User: The target is a CHAD domain-containing protein from Deinococcus: MATRTSPEKKLQKLWPKLTAGDPKAVHEARKLTRRASAELAASGAPKSARRAWRDLRRAAAALRDHDVAGDHIAAALEEAGRPPGEVAGFRADWAARRAELLAQTEWPPPPQGALRPDDFGQRVRKALRREARDLLDEAPRVLRARRAETWHDWRKRLKHYRYILELQDKAPAVLTDTLDALGRMQDAEVVRTLLTEQGLVPGQREELQKREKDARLASQARVRELWPELKQHLKAQRKAGVK

The starting design is a 66-residue minibinder: MITKNELIDIFFEISRYFSEKGNLRLVSNALFLFVRFFDYYFNGGKKDDDDDDFDDYDDFLDELKL

In silico complex, binder last:
């Protein structure tokens, strides 16, 4: 008899702290929404059920991003040798902004899930085989593509595959390394767009644009370097559970 | 050559720009993105195992173009 706590039960326990904006609760809720969405996708649940968990993830996203950015900016200030008073001033300002952000946050109704079907394990393996086949079929076109959207669409599909895989298995390093490189590539494209479309940082724009182009190209090269090993993983998963 | 201090000052300039527009979500997303950029350039691309929030890049990019 399974005694596992369902995502719905875990969310119920987390909800008071989450809606109060507790940083740990925000972080845990976001992780829970990803696992719940993957479970529902593997179970063949209606799209509306998965959308409810996505809405919660989106509602919590800004608070989580704010908390992570604050920690990294404070660390960068310290690494650059800024006076402790400047770091303390930043932290106070960041906390005040967080309070405003929390006040603007609109929490959706708590999403509900379904119990896992009896054949959940087989559904997970079937989903993994299908996603691995599609990723393998698309890869030659993606790895030659010039357009960032082509790489980004494949990244989203690879992330979906990772979350389903993690329902049963540990993600291999080649998968997480590939996703990291694809994420760095997308980050570079977003920064390039920010600098171009918003006209910001006019004194430094050309140097930053060059660095973002170089980062994009290096990330593409890294993905191509990882591809033979990732391909072998996907081939093994495509074959897994064929009976 | 952009130094750490110059890049930090750029972060704060961008933060101020979007803060004046009143969109706190856009401020947070832009600064988070630039922090990852800083880590990539100066710290060897330090990873955050919780960094899956950028599934919404398309929405963020659309807001930047507006």
């Amino acid at each position: 008899m399974a005694t596992r706590t369902s995502p719905e039960k875990k969310l119920q326990k987390l909800w008071p702290k989450l809606t109060a904006g507790d940083p740990k609760a925000v972080h845990e809720a976001r992780k829970l929404t990803r696992r719940a969405s993957a479970e529902l996708a593997a179970s063949g649940a209606p799209k509306s059920a998965r959308r409810a968990w996505r809405d919660l993830r989106r509602a919590a996203a800004a608070l989580r991003d704010h908390d992570v950015a604050g920690d990294h900016i404070a660390a960068a200030l310290e690494e650059a040798g800024r006076p402790p008073g400047e770091v303390a001033g930043f932290r106070a300002d960041w906390a005040a902004r967080r309070a405003e952000l929390l006040a603007q946050t609109e929490w959706p109704p708590p999403p509900q899930g379904a119990l896992r079907p009896d054949d959940f394990g087989q559904r997970v393996r079937k989903a993994l085989r299908r996603e691995a086949r599609d990723l393998l079929d698309e890869a030659p076109r993606v790895l030659r593509a010039r357009r960032a959207e082509t790489w980004h669409d494949w990244r989203k599909r690879l992330k979906h595959y990772r979350y389903i895989l993690e329902l049963q298995d540990k993600a291999p390093a080649v998968l997480t390394d590939t996703l990291d490189a694809l994420g760095r590539m997308q980050d570079a494209e977003v920064v390039r767009t920010l600098l171009t479309e918003q006209g910001l940082v006019p004194g430094q724009r050309e140097e930053l644009q060059k660095r973002e182009k170089d980062a994009r190209l290096a990330s593409q090269a890294r993905v191509r370097e990882l591809w033979p090993e990732l391909k072998q993983h996907l081939k093994a998963q495509r074959k897994a559970g064929v009976k | 050559m952009i130094t750490k201090n110059e890049l930090i000052d750029i972060f704060f300039e961008i933060s101020r720009y979007f803060s004046e527009k009143g969109n706190l979500r856009l401020v947070s997303n832009a600064l988070f993105l630039f922090v990852r950029f800083f880590d990539y350039y100066f710290n060897g691309g330090k990873k955050d195992d919780d960094d899956d929030d950028f599934d919404d890049y398309d929405d963020f990019l659309d807001e930047l173009k507006l």

How does it sit?

Advisor: Its three helices lie against a mostly helical site. Helices 1 and 2 cover nonpolar target residues such as I73, A76, W94 and L200, while acidic residues in helix 3 pair with target lysines and arginines. All structures and binding effects here are computed predictions, not laboratory measurements.

User: Say whether S28T raises binding.

Advisor: It does, in the prediction. On binder helix 2, serine hydrogen-bonds to target H66, whereas threonine rests against both D65 and H66. Its extra methyl group may fill the space better. The S28T variant becomes the working design.

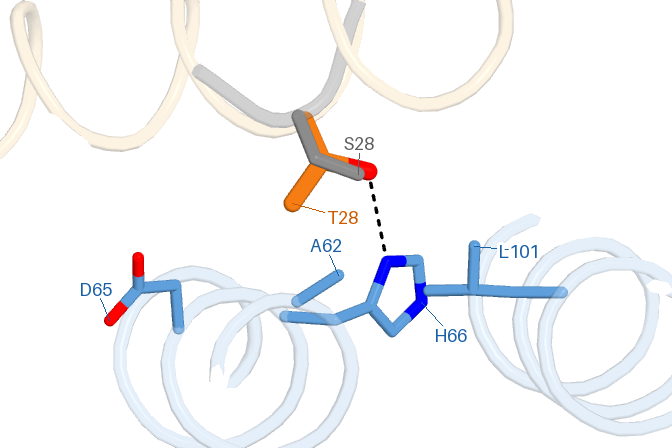
S28T near target D65 and H66, with the old side chain gray, the new one orange and target residues blue. These views use one predicted model apiece and draw its polar contacts as dashes; the description keeps to bonds found in a majority of the models.

User: Does Y57F improve recognition of the target?

Advisor: No, predicted recognition worsens. The helix 3 tyrosine lies against target Q186 and hydrogen-bonds to D187, while phenylalanine only grazes V190. The hydroxyl probably anchors the ring in this polar patch, so Y57 stays.

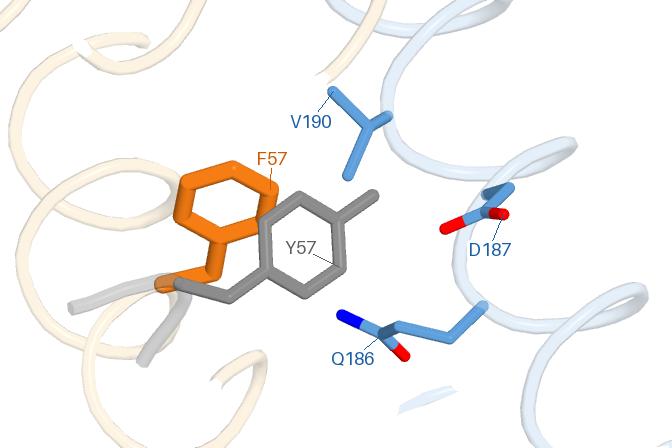
Y57F beside target Q186, D187 and V190.

User: What consequence does F54L have for binding?

Advisor: Modelled binding becomes weaker. This loop residue hardly meets the target either way, brushing K159 as phenylalanine and D65 as leucine, so its own contacts explain little. Elsewhere, binder Y40 loses a hydrogen bond to target D187. F54 stays.

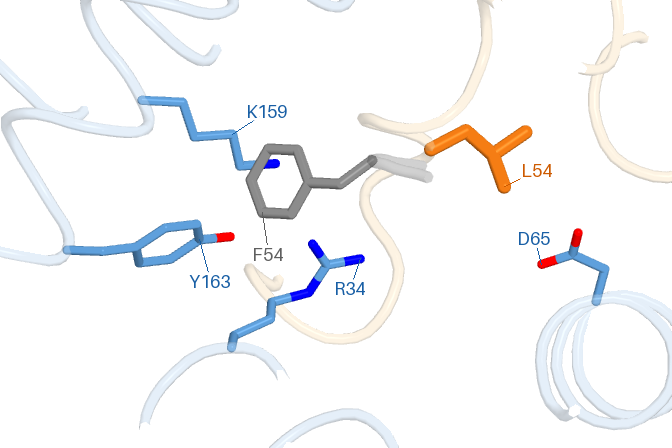
F54L with target R34, D65, K159 and Y163.

User: Can I order R36Y+Y41Q without worrying about losing binding?

Advisor: No, binding is expected to drop sharply. On helix 2, R36 forms a salt bridge with target D187, and Y41 lies against target L208 and R211 while hydrogen-bonding to E212. The variant cannot be placed reliably, so its contacts are unknown. Losing both a charge pair and a ring is a plausible cause, and neither mutation is kept.

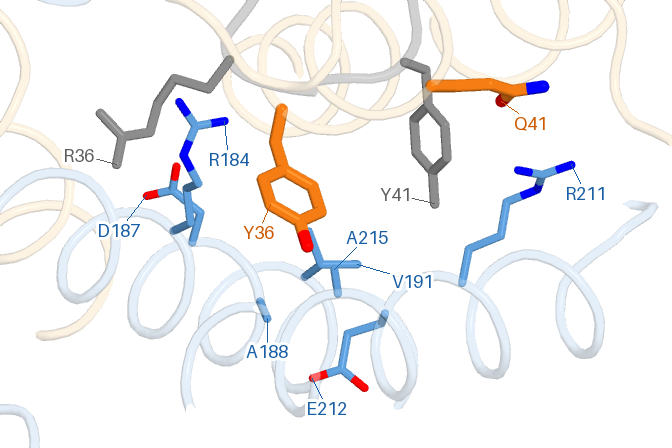
R36Y+Y41Q with target D187, R211 and E212.

User: Say whether V27I+L61F raises binding.

Advisor: It doesn't; it lowers predicted binding greatly. On helix 2, isoleucine loosens the contact valine has with target R97. On helix 3, phenylalanine covers target H152, Q186, E189 and V190, a patch leucine scarcely reaches, yet binder F12 and F34 both lose target I73. The step cannot apportion blame, and both mutations are dropped.

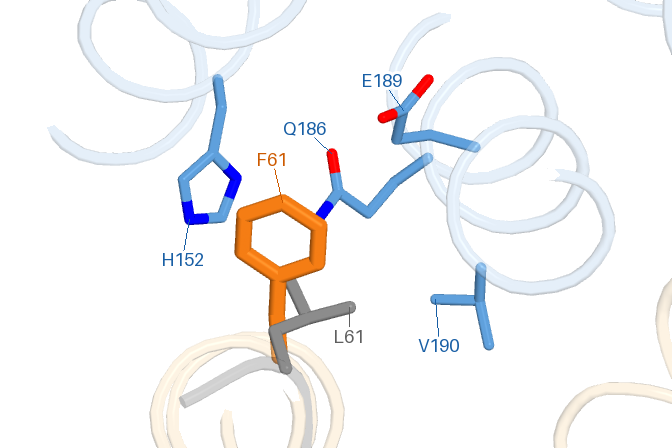
L61F with target H152, Q186, E189 and V190.

User: Does F38I confer better recognition?

Advisor: No, computed recognition is far worse. The helix 2 phenylalanine lies across target A76 and E79, whereas isoleucine just skims A76. A shorter, branched side chain probably cannot span this surface, so the working design is unchanged.

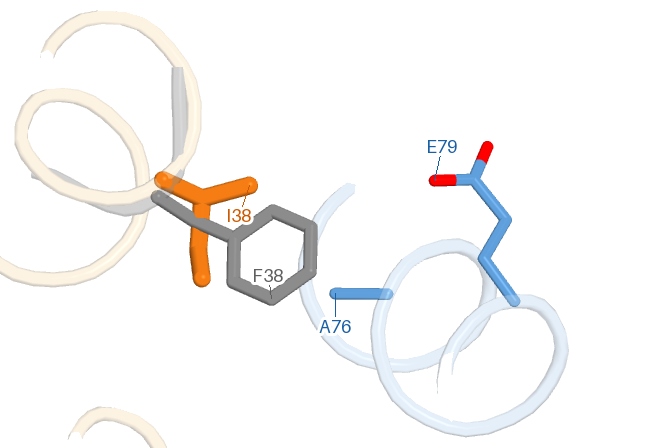
F38I beside target A76 and E79.

User: What does D9L+F38R do to binding?

Advisor: Predicted binding becomes much weaker, and no dependable bound arrangement emerges. Leucine cannot make the salt bridge from helix 1 to target R82, and arginine replaces the ring on target A76 and E79 with a flexible, charged chain. Either could be responsible, and neither is kept.

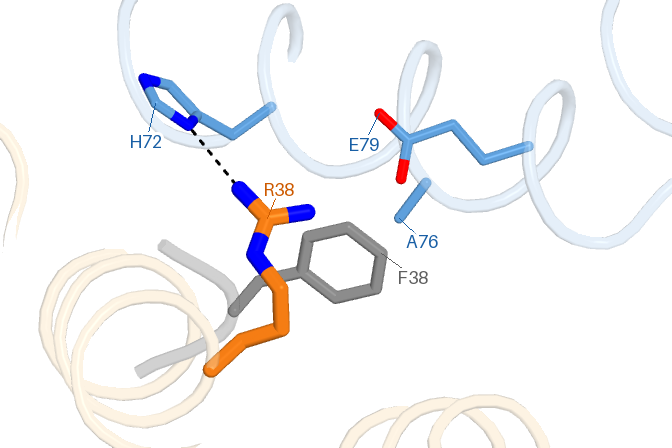
F38R with target H72, A76 and E79.

User: Can I order I14V+L31I without losing binding?

Advisor: No, a large drop is predicted. Position 14 on helix 1 still meets target L200. Position 31 on helix 2 keeps target W94 but loses I73, which also slips away from binder F12. These modest changes don't fully explain so large an effect. The pair is set aside.

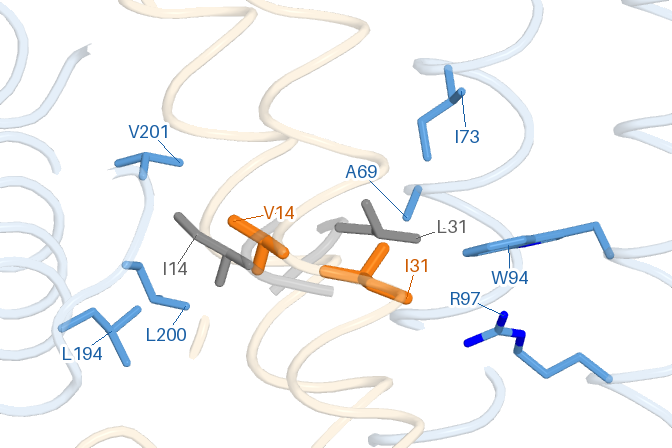
I14V+L31I with target I73, W94 and L200.

User: Say whether Y41D+D53A raises binding.

Advisor: It doesn't; modelled binding is flat. Aspartate 41 exchanges tyrosine's packing and its hydrogen bond to target E212 for a salt bridge with R211. In the loop, alanine 53 gives up a salt bridge with target R155 and settles on V68. The binder also shifts, so gains and losses may cancel. Neither mutation carries forward.

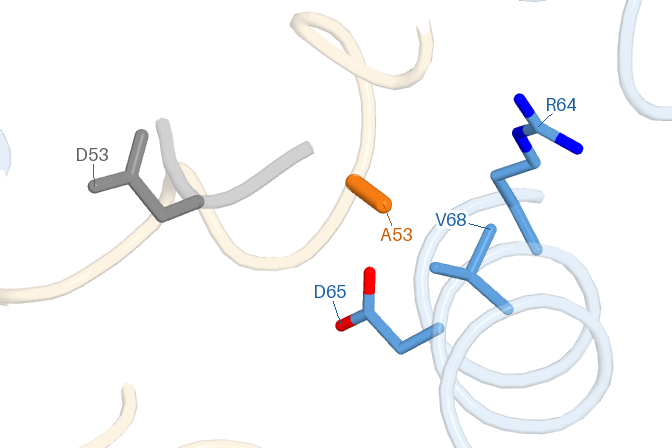
D53A near target R64, D65 and V68, with the old binder overlaid on the new pose.

User: Does F32V+F38W improve recognition?

Advisor: Yes, predicted recognition improves. On helix 2, valine 32 largely gives up phenylalanine's contact with target D65 and V68. Tryptophan 38 still covers target A76 and E79 and adds a hydrogen bond to E79, as its ring NH allows. That may be the benefit, though neither mutation is tested alone. Both enter the working design.

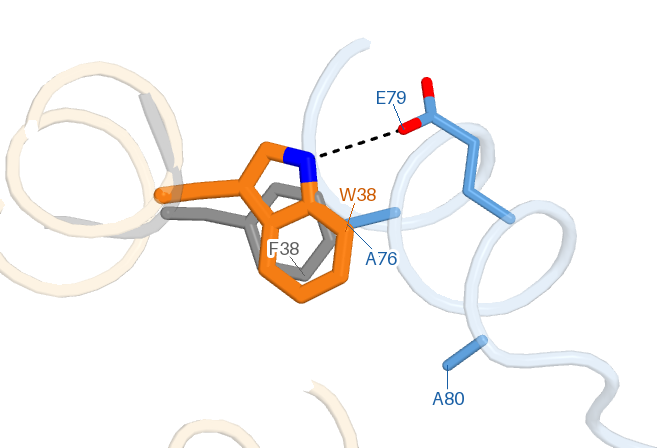
F38W beside target A76, E79 and A80.

User: What consequence does L66K have?

Advisor: Essentially none; computed binding is about the same. The binder's terminal leucine only brushes target T193, and lysine finds no lasting partner, so little seems at stake here. L66 stays.

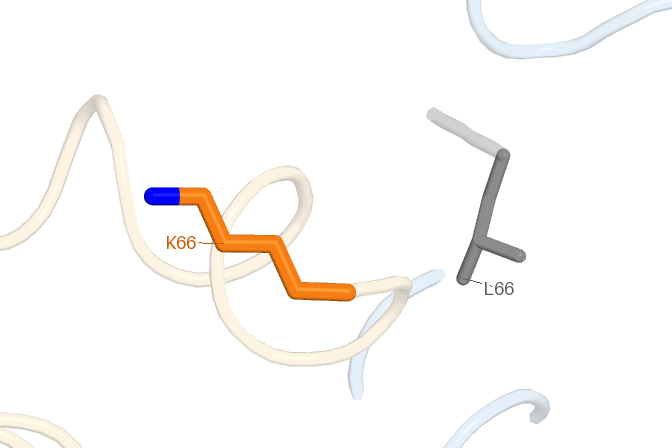
L66K, with the old binder overlaid on the new pose and no target residue near enough to draw.

User: Can I order M1Y+I2Y without risking binding?

Advisor: No, binding is predicted to drop. At the binder's N terminus, M1 grazes target E207 and R211, and I2 rests on target L208. The first tyrosine makes a backbone hydrogen bond to target R211, and the second keeps L208 while adding R211 and E212. However, binder K4, I8 and I10 each lose a contact, which may outweigh those gains. The pair is dropped.

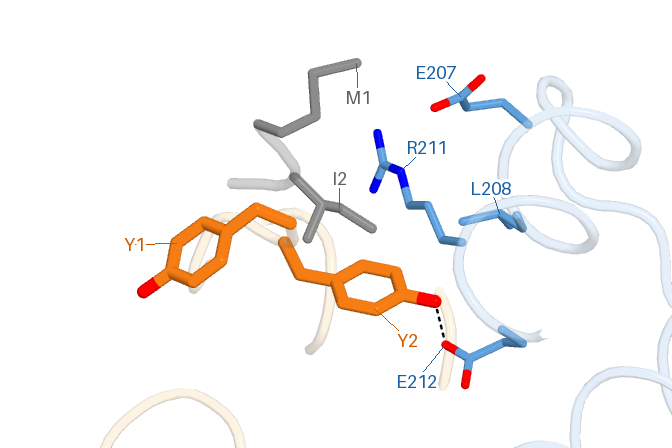
M1Y+I2Y with target E207, L208, R211 and E212.

User: Say whether L31W raises binding.

Advisor: It doesn't; predicted binding is level. Tryptophan sits against target I73 and W94 just as leucine does, so the extra bulk appears tolerated but unrewarded. It is not kept.

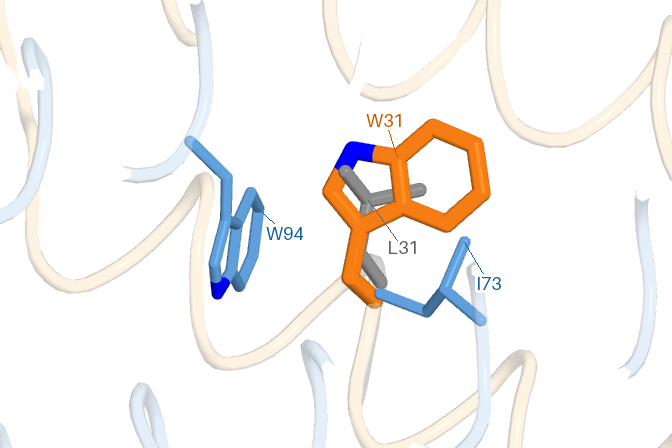
L31W beside target I73 and W94.

User: Does L31G+D49Y confer improved recognition?

Advisor: Yes, modelled recognition improves. Glycine 31 retains only faint contact with target I73 and W94, while binder F11 gains contact with I73. In the loop, aspartate 49 has no stable partner, but tyrosine lies against target H72. The new ring contact, repacking around glycine, or both could account for the gain. Both mutations join the working design.

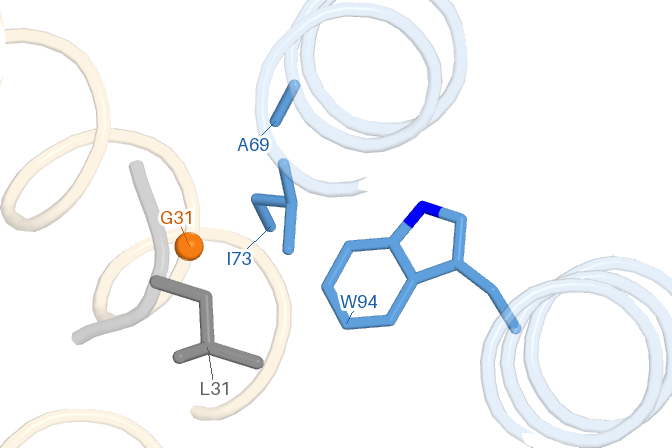
L31G with target A69, I73 and W94.

User: What consequence does Y40E+L61Y have for binding?

Advisor: None to speak of in the prediction. Glutamate 40 trades tyrosine's hydrogen bond to target D187 for a salt bridge with R184. Tyrosine 61 keeps leucine's contacts with target E189 and V190, reaches H152 and Q186, and hydrogen-bonds to E149. The cost of stripping water from polar groups may offset these additions. Neither mutation is kept.

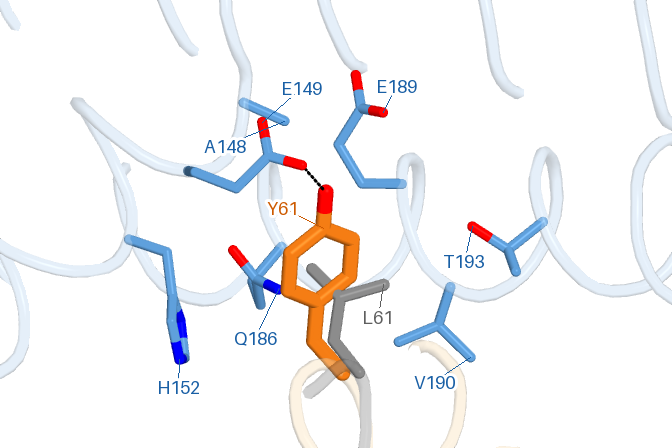
L61Y with target E149, H152, Q186, E189 and V190.

User: Which design is best overall?

Advisor: The one carrying S28T+L31G+F32V+F38W+D49Y, predicted to bind far better than the start: MITKNELIDIFFEISRYFSEKGNLRLVTNAGVLFVRFWDYYFNGGKKDYDDDDFDDYDDFLDELKL

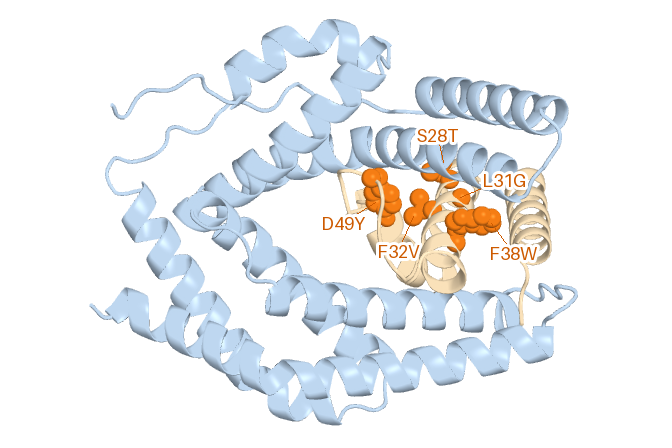
The final complex, with the target pale blue, the binder pale orange and side chains that differ from the start as orange spheres.

User: What does this target want from a binder?

Advisor: The predictions favor an aromatic ring at binder position 38 over target A76 and E79, a tyrosine at 57 bonding to target D187, and threonine over serine at 28 beside target H66. Phenylalanine also beats leucine at 54, for unclear reasons.

Evidence from paired mutations is less certain. It favors tryptophan at 38 together with valine at 32, and tyrosine at 49 together with glycine at 31. It also supports keeping an acid at 9 for target R82 and a base at 36 for target D187.

The predictions argue against isoleucine at 38, removing the hydroxyl at 57, two tyrosines at the N terminus, and the seemingly mild pairs V27I+L61F and I14V+L31I. Extra bulk at 31 or 61 brings no predicted gain in these variants, so a larger side chain should be judged by its effect on the whole interface.